# Design review: a minibinder for a Shewanella death domain-containing protein

The target was a death domain-containing protein from Shewanella, possibly a single domain of it.

Target sequence: MNEIIFETSWGEKLCFSPLISKAIADKFDIESEEWQGLADMEFNSAASLVSRLGKRLPTSTELHELHLWLTKTSDRSWPIGVNAIWSSTKSRNGCHCSVLLFNANCDADNDSRHCFVSCVSTICAEA

Starting binder: MREIVEEVVRIMRDHLRRNPMSREEIFEIFSQMFSYKAWRRGIEPSEEEIAESFEEFLRLLRQ

Nothing was measured in a laboratory: every structure and every outcome below was a computed prediction.

## 1. E25->P

The binder's E25, in helix 2, formed a salt bridge with the target's R76. E25->P likely made the binder neither tighter nor looser than the parent sequence, the best design so far, which was kept. Proline only grazed R76, but the binder's E28 took over the salt bridge, which may have covered the loss.

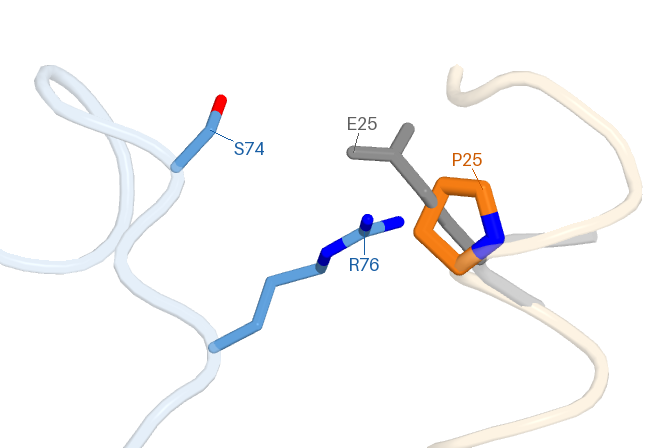
E25->P near target S74 and R76, with the old side chain gray, the new one orange and target residues blue. Dashes in these pictures mark polar contacts in a single prediction; a bond that most other predictions lack is treated as absent in the text.

## 2. I11->Y

In binder helix 1, I11 hydrogen-bonded through its backbone to target N103. Predicted engagement of the target waned with I11->Y. Tyrosine rested against target L100, but the hydrogen bond was gone, suggesting that the large ring displaced the backbone.

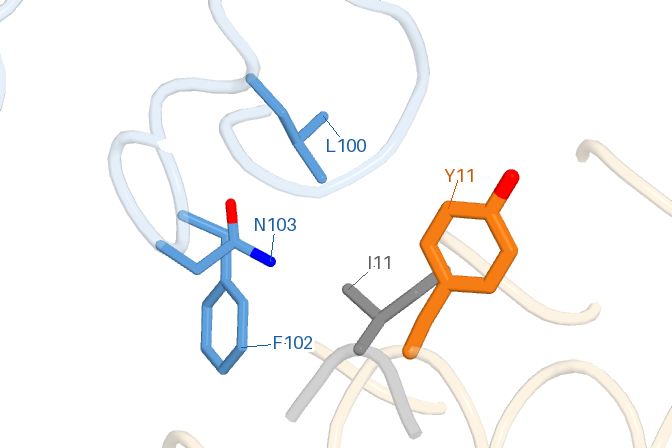
I11->Y with target L100, F102 and N103.

## 3. Y36->M

Y36, in binder helix 2, lay against target W35, V82 and N83 and hydrogen-bonded to N83. For predicted binding, Y36->M was harmful. Methionine still reached W35 and V82 but lost N83 entirely. The site probably needed tyrosine's polar hydroxyl as well as its hydrophobic ring.

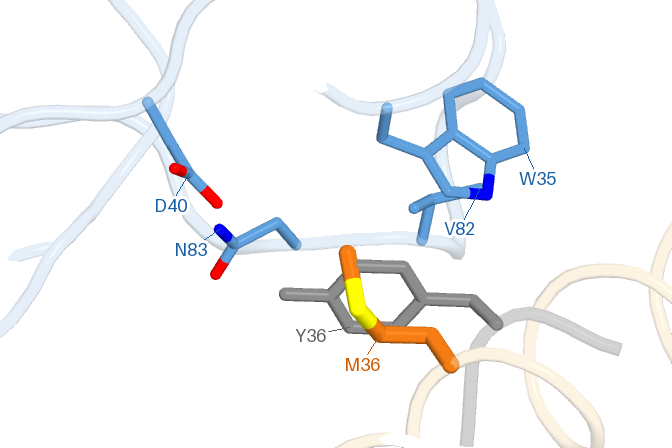
Y36->M with target W35, D40, V82 and N83.

## 4. I11->D, H15->Y and R17->K

These substitutions all fell in binder helix 1. I11 bonded to target N103, H15 touched target T71 and F102 and hydrogen-bonded to the F102 backbone, and R17 had no lasting contact.

Modelled with the target, this candidate seemed a weaker binder. D11 kept its backbone bond and met target L100, while K17 stayed free. Y15 contacted target H67, F102 and N103 without histidine's hydrogen bond, and binder L16 left F102. A disturbed fit around F102 was a plausible cause.

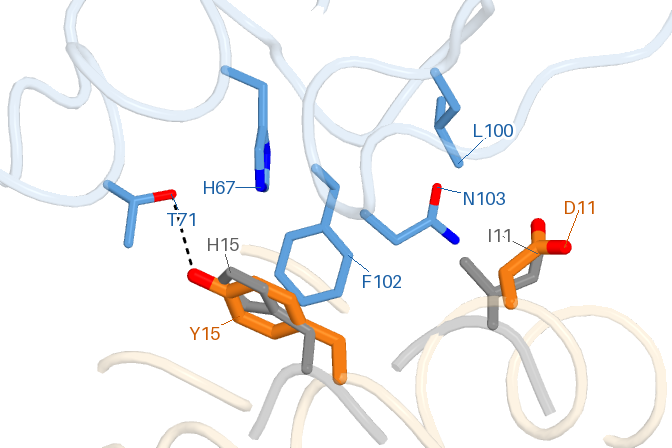
H15->Y and I11->D with target H67, T71, L100, F102 and N103.

## 5. H15->Q and Q32->L

Binder H15 contacted target T71 and F102, while Q32, in helix 2, touched target V82. The short version for this pair was likely better binding, and it became the parent sequence. Q15 settled against target F102 and N103, and L32 against target W35. Leucine is a natural hydrophobic partner for tryptophan, although either substitution could have supplied the gain.

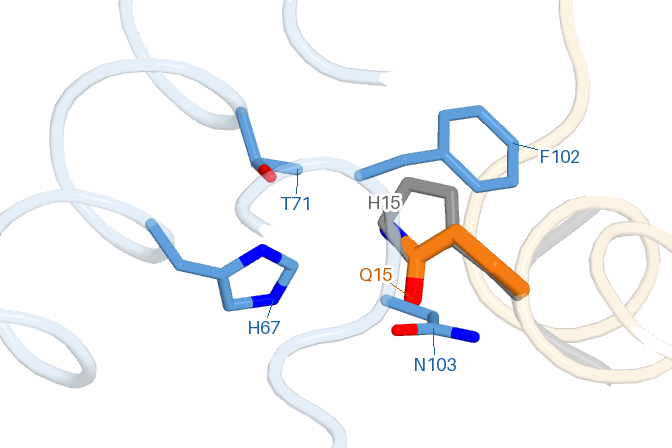
H15->Q with target H67, T71, F102 and N103.

## 6. Q15->H and E28->R

Binder Q15 touched target F102 and N103, and E28, in helix 2, had no persistent contact. Together, Q15->H and E28->R likely made the binder looser than the parent sequence. H15 regained its bond to the F102 backbone but left N103. R28 lay against target R76 and bonded to its backbone. The added hydrogen bonds may have been outweighed by repulsion between the two arginines or by losing N103.

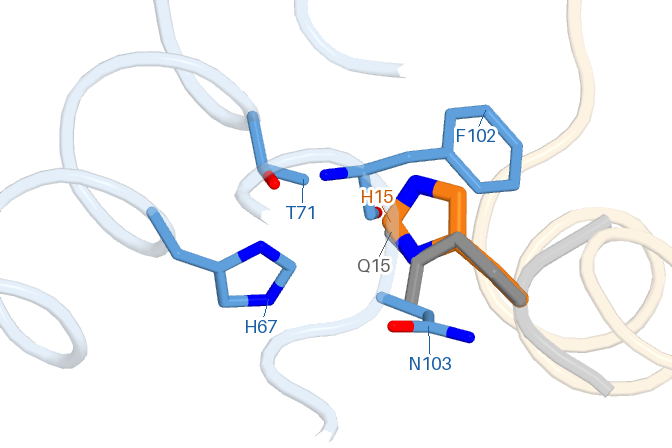
Q15->H with target H67, T71, F102 and N103.

## 7. M12->F and R40->L

M12, in binder helix 1, rested on target F102, and R40, in helix 2, formed salt bridges with target E33 and D40. Predicted engagement waned sharply in this candidate.

L40 lost both bridges. F12 stayed on F102, but its neighbours shifted: binder I11, Q15 and M33 made new contacts with F102, L16 left it, and I11 and Q15 let go of target N103. Both the missing charge and crowding by the new ring could have contributed.

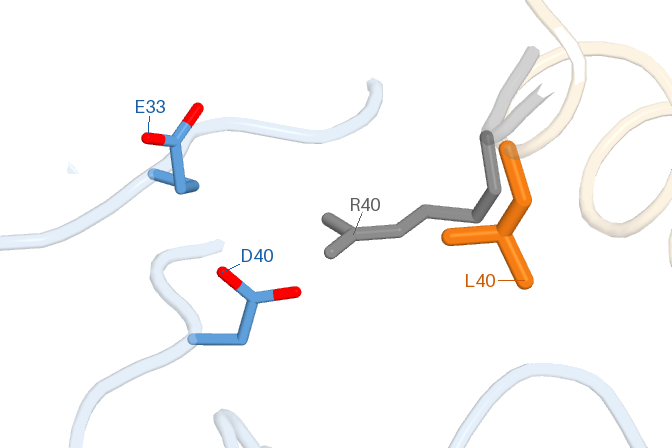
R40->L with target E33 and D40.

## 8. L16->V, E25->Y and R40->Q

Binder L16, in helix 1, touched target F102, E25 paired with target R76, and R40 with target E33 and D40. For predicted binding, these substitutions were very harmful.

The shorter V16 scarcely reached F102, Q40 held no contact, and binder Y36 lost a hydrogen bond to D40. Y25 met target S74, R76 and the D75 backbone, and binder I29 reached target I80. This second large drop without R40 suggested that its charge mattered, though it was never changed alone.

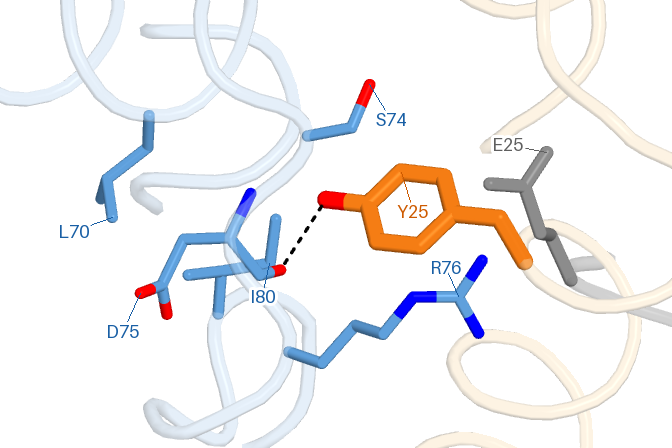
E25->Y with target L70, S74, D75, R76 and I80.

## 9. N19->E, M21->L and I29->E

In the loop between the binder's helices, N19 touched target T71 and M21 touched target F102, as did I29 in helix 2. The modelled candidate appeared a stronger binder and became the parent sequence.

E29 formed a salt bridge with target R76 while still touching F102. E19 stayed on T71, and L21 hardly met F102. Binder I11 also reached target L100, and M33 reached F102. The new charge pair was the most evident explanation, but was not isolated here.

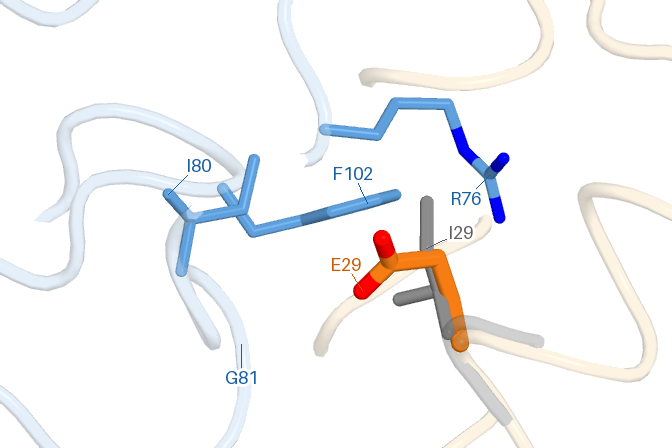
I29->E with target R76, I80, G81 and F102.

## 10. I11->F and E29->R

Binder I11 contacted target L100 and N103, while E29 paired with target R76 and touched F102. In short, the prediction for this candidate was much worse binding. It could not be placed reliably on the target, so its contacts were unknown. Arginine would be expected to repel R76, and phenylalanine may have been too bulky, as tyrosine seemed to be.

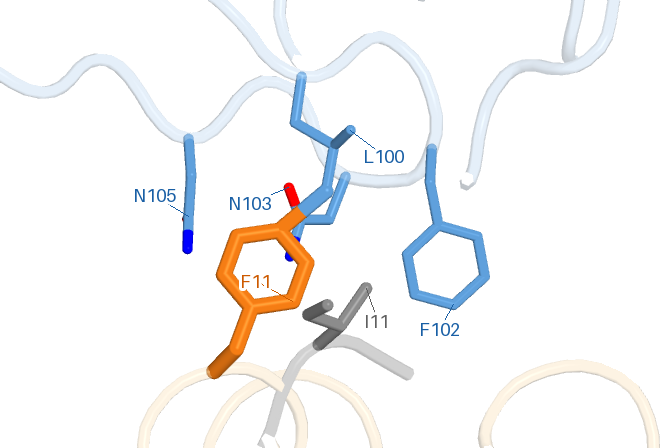
I11->F with target L100, F102, N103 and N105.

## 11. Q15->V

Binder Q15 lay against target F102 and N103. Q15->V likely left the binder no tighter or looser, and the parent sequence stood. Valine kept both contacts, and binder Y36 gained one with target D40. Position 15 apparently could do its job through packing, without a polar group.

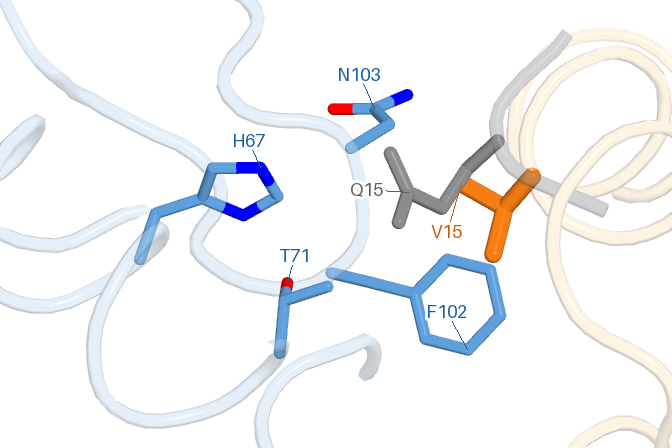
Q15->V with target H67, T71, F102 and N103.

## 12. V8->A

V8, in binder helix 1, made no sustained contact with the target. Predicted engagement intensified with V8->A, which was carried into the parent sequence. Alanine made no contact either, while binder I11 left target L100 and M33 left target F102. The contacts did not explain the gain, though alanine's greater preference for helices may have helped.

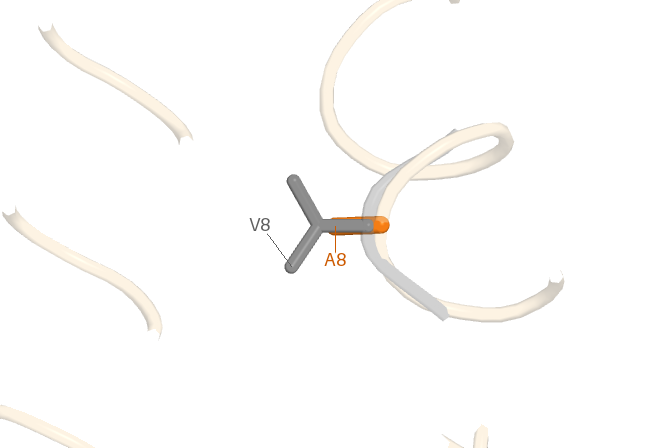
V8->A, with no target residue close enough to be drawn.

## 13. I11->F, E19->K and E29->D

Binder I11 bonded to target N103, E19 touched target T71, and E29 paired with target R76. For predicted binding, this combination was very harmful.

F11 kept its bond and met target L100, while D29 kept the salt bridge and touched target F102. K19 stayed on T71 and added bonds to the backbone of target L70 and T73, and binder Q15 bonded to T71. These contacts gave no clear reason for the drop, although an aromatic ring at position 11 was again a suspect.

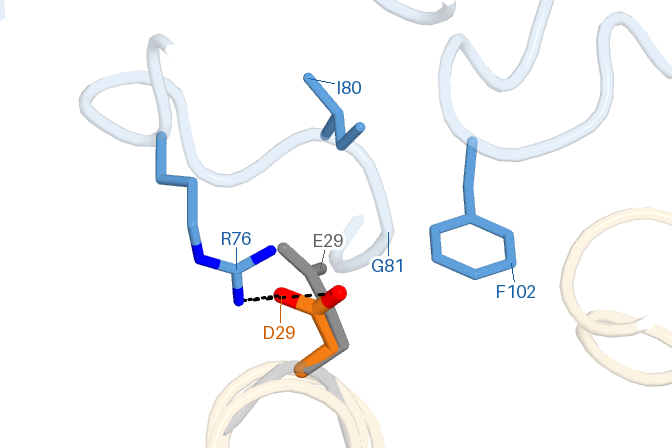
E29->D with target R76, I80, G81 and F102.

## 14. I11->N

Binder I11 held target N103 through a backbone hydrogen bond. In the modelled complex, the I11->N candidate seemed no different as a binder, and it was not adopted. Asparagine preserved the bond and touched target L100. Its tolerance suggested that modest size mattered more here than hydrophobicity.

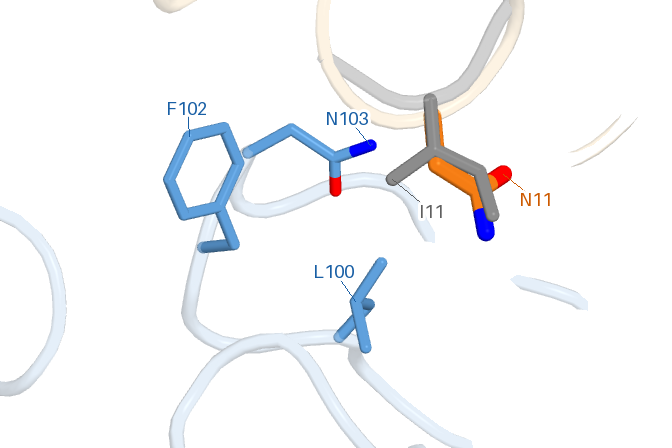
I11->N with target L100, F102 and N103.

## 15. I11->F, E28->R and W39->R

Binder I11 bonded to target N103, and E28 by now formed a salt bridge with target R76. W39, in helix 2, lay against target E34 and W35. The short version was likely far worse binding, with no dependable placement on the target. Added bulk at 11, a positive charge facing R76 and the loss of an aromatic partner for W35 were all possible causes.

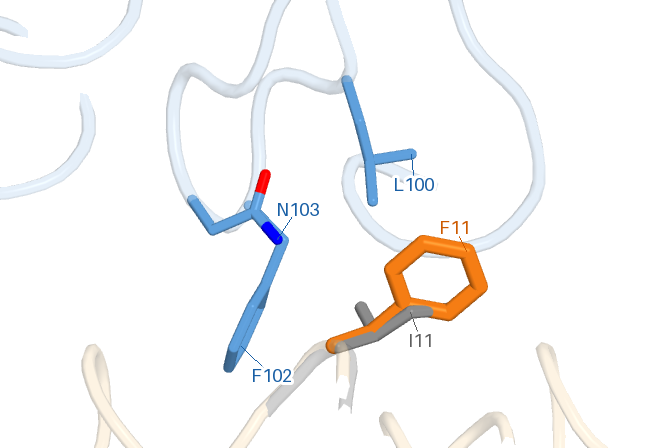
I11->F, laid onto the parent sequence's pose, with target L100, F102 and N103.

## 16. E29->A

Binder E29 lay against target R76 and formed a salt bridge with it. E29->A likely made the binder looser than the parent sequence. Alanine lost R76 and only brushed target F102. Binder E25 traded its backbone bond to R76 for a salt bridge, evidently without making up the difference. This lone substitution supported a real contribution from glutamate at 29.

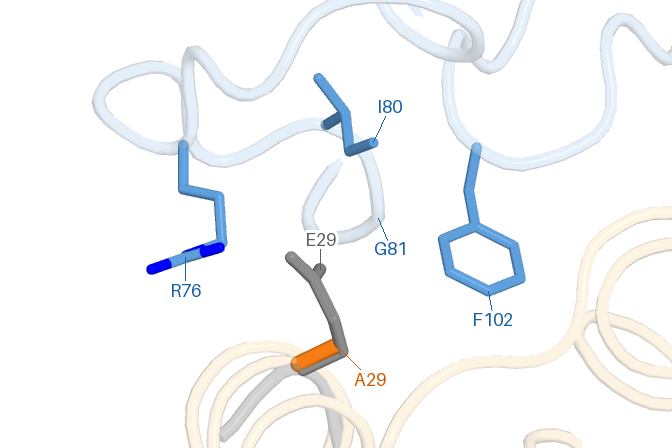
E29->A with target R76, I80, G81 and F102.

## 17. M12->F and W39->M

Binder M12 touched target F102, and W39 covered target E34 and W35. Predicted engagement fell steeply with these substitutions.

M39 kept only W35. F12 remained on F102, but binder L16 again lost it, while binder I11 gained target L100 and F102, and R18 bonded to the target's N103 backbone. The repeated loss of L16's contact hinted at crowding by F12, although the smaller side chain at 39 may also have counted.

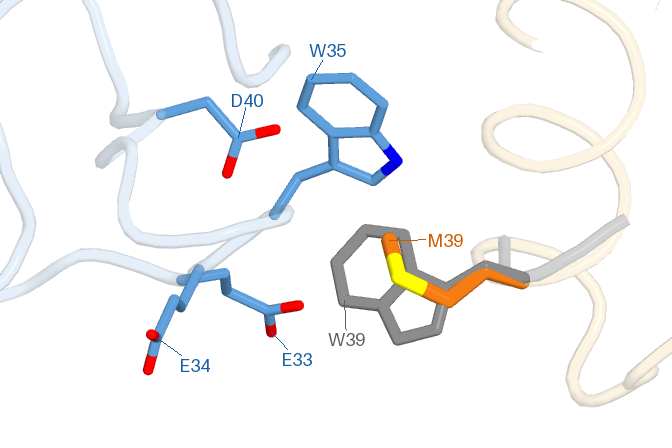
W39->M with target E33, E34, W35 and D40.

## 18. I11->V, E19->I and E29->K

Binder I11 bonded to target N103, E19 touched target T71, and E29 paired with target R76. For predicted binding, this set was severely harmful.

V11 kept its bond and met target L100, and I19 stayed on T71. K29 touched target F102 but lost R76, with which binder E25 again swapped its backbone bond for a salt bridge. Charge reversal beside R76 was the likeliest cause, though it was not tested alone.

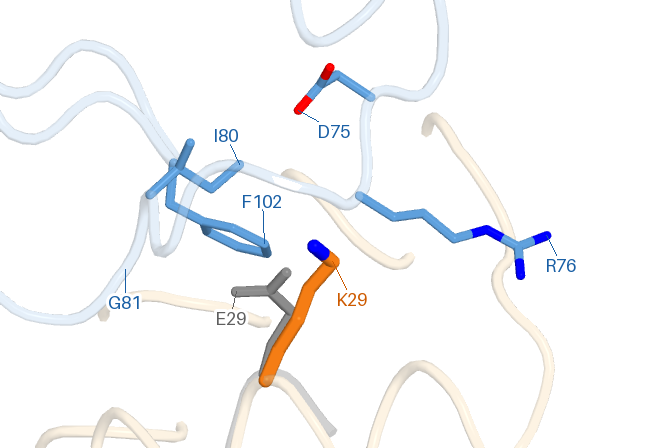
E29->K with target D75, R76, I80, G81 and F102.

## The resulting design

Candidate 12 was the best overall, carrying V8->A, H15->Q, N19->E, M21->L, I29->E and Q32->L. Its interface was modelled with confidence, and it was predicted to bind far better than the starting design.

Final binder: MREIVEEAVRIMRDQLRREPLSREEIFEEFSLMFSYKAWRRGIEPSEEEIAESFEEFLRLLRQ

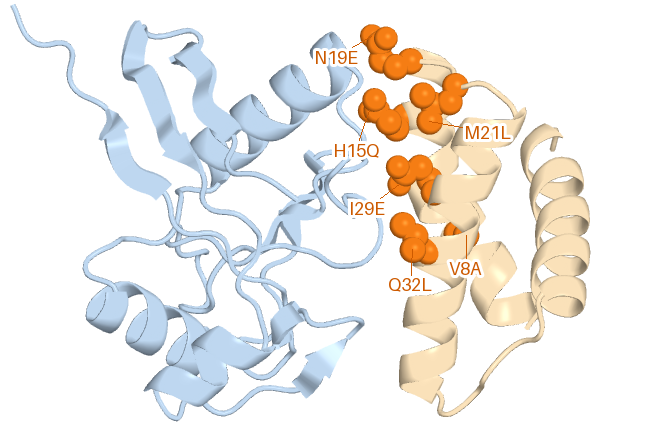
The whole final complex, with the target pale blue, the binder pale orange and the side chains that differ from the start as orange spheres.

## What this target wants from a binder

Around target F102 and N103, the predictions favored non-aromatic side chains on binder helix 1: M12, L16, glutamine or valine at 15, and isoleucine or asparagine at 11 with its backbone bond intact. Every candidate that introduced an aromatic ring at 11, 12 or 15 fared worse, although only I11->Y was tested alone.

At target R76, they favored negative charge, particularly binder E29, supported by E25 and E28. Candidates with arginine at 28, or arginine or lysine at 29, all lost ground.

Around target W35, they favored hydrophobic packing from binder L32, Y36 and W39, with the tyrosine also bonding to target N83 and D40. Beside these, binder R40 complemented target E33 and D40. The predictions argued against methionine at 36 and, from combined substitutions only, against giving up W39 or R40.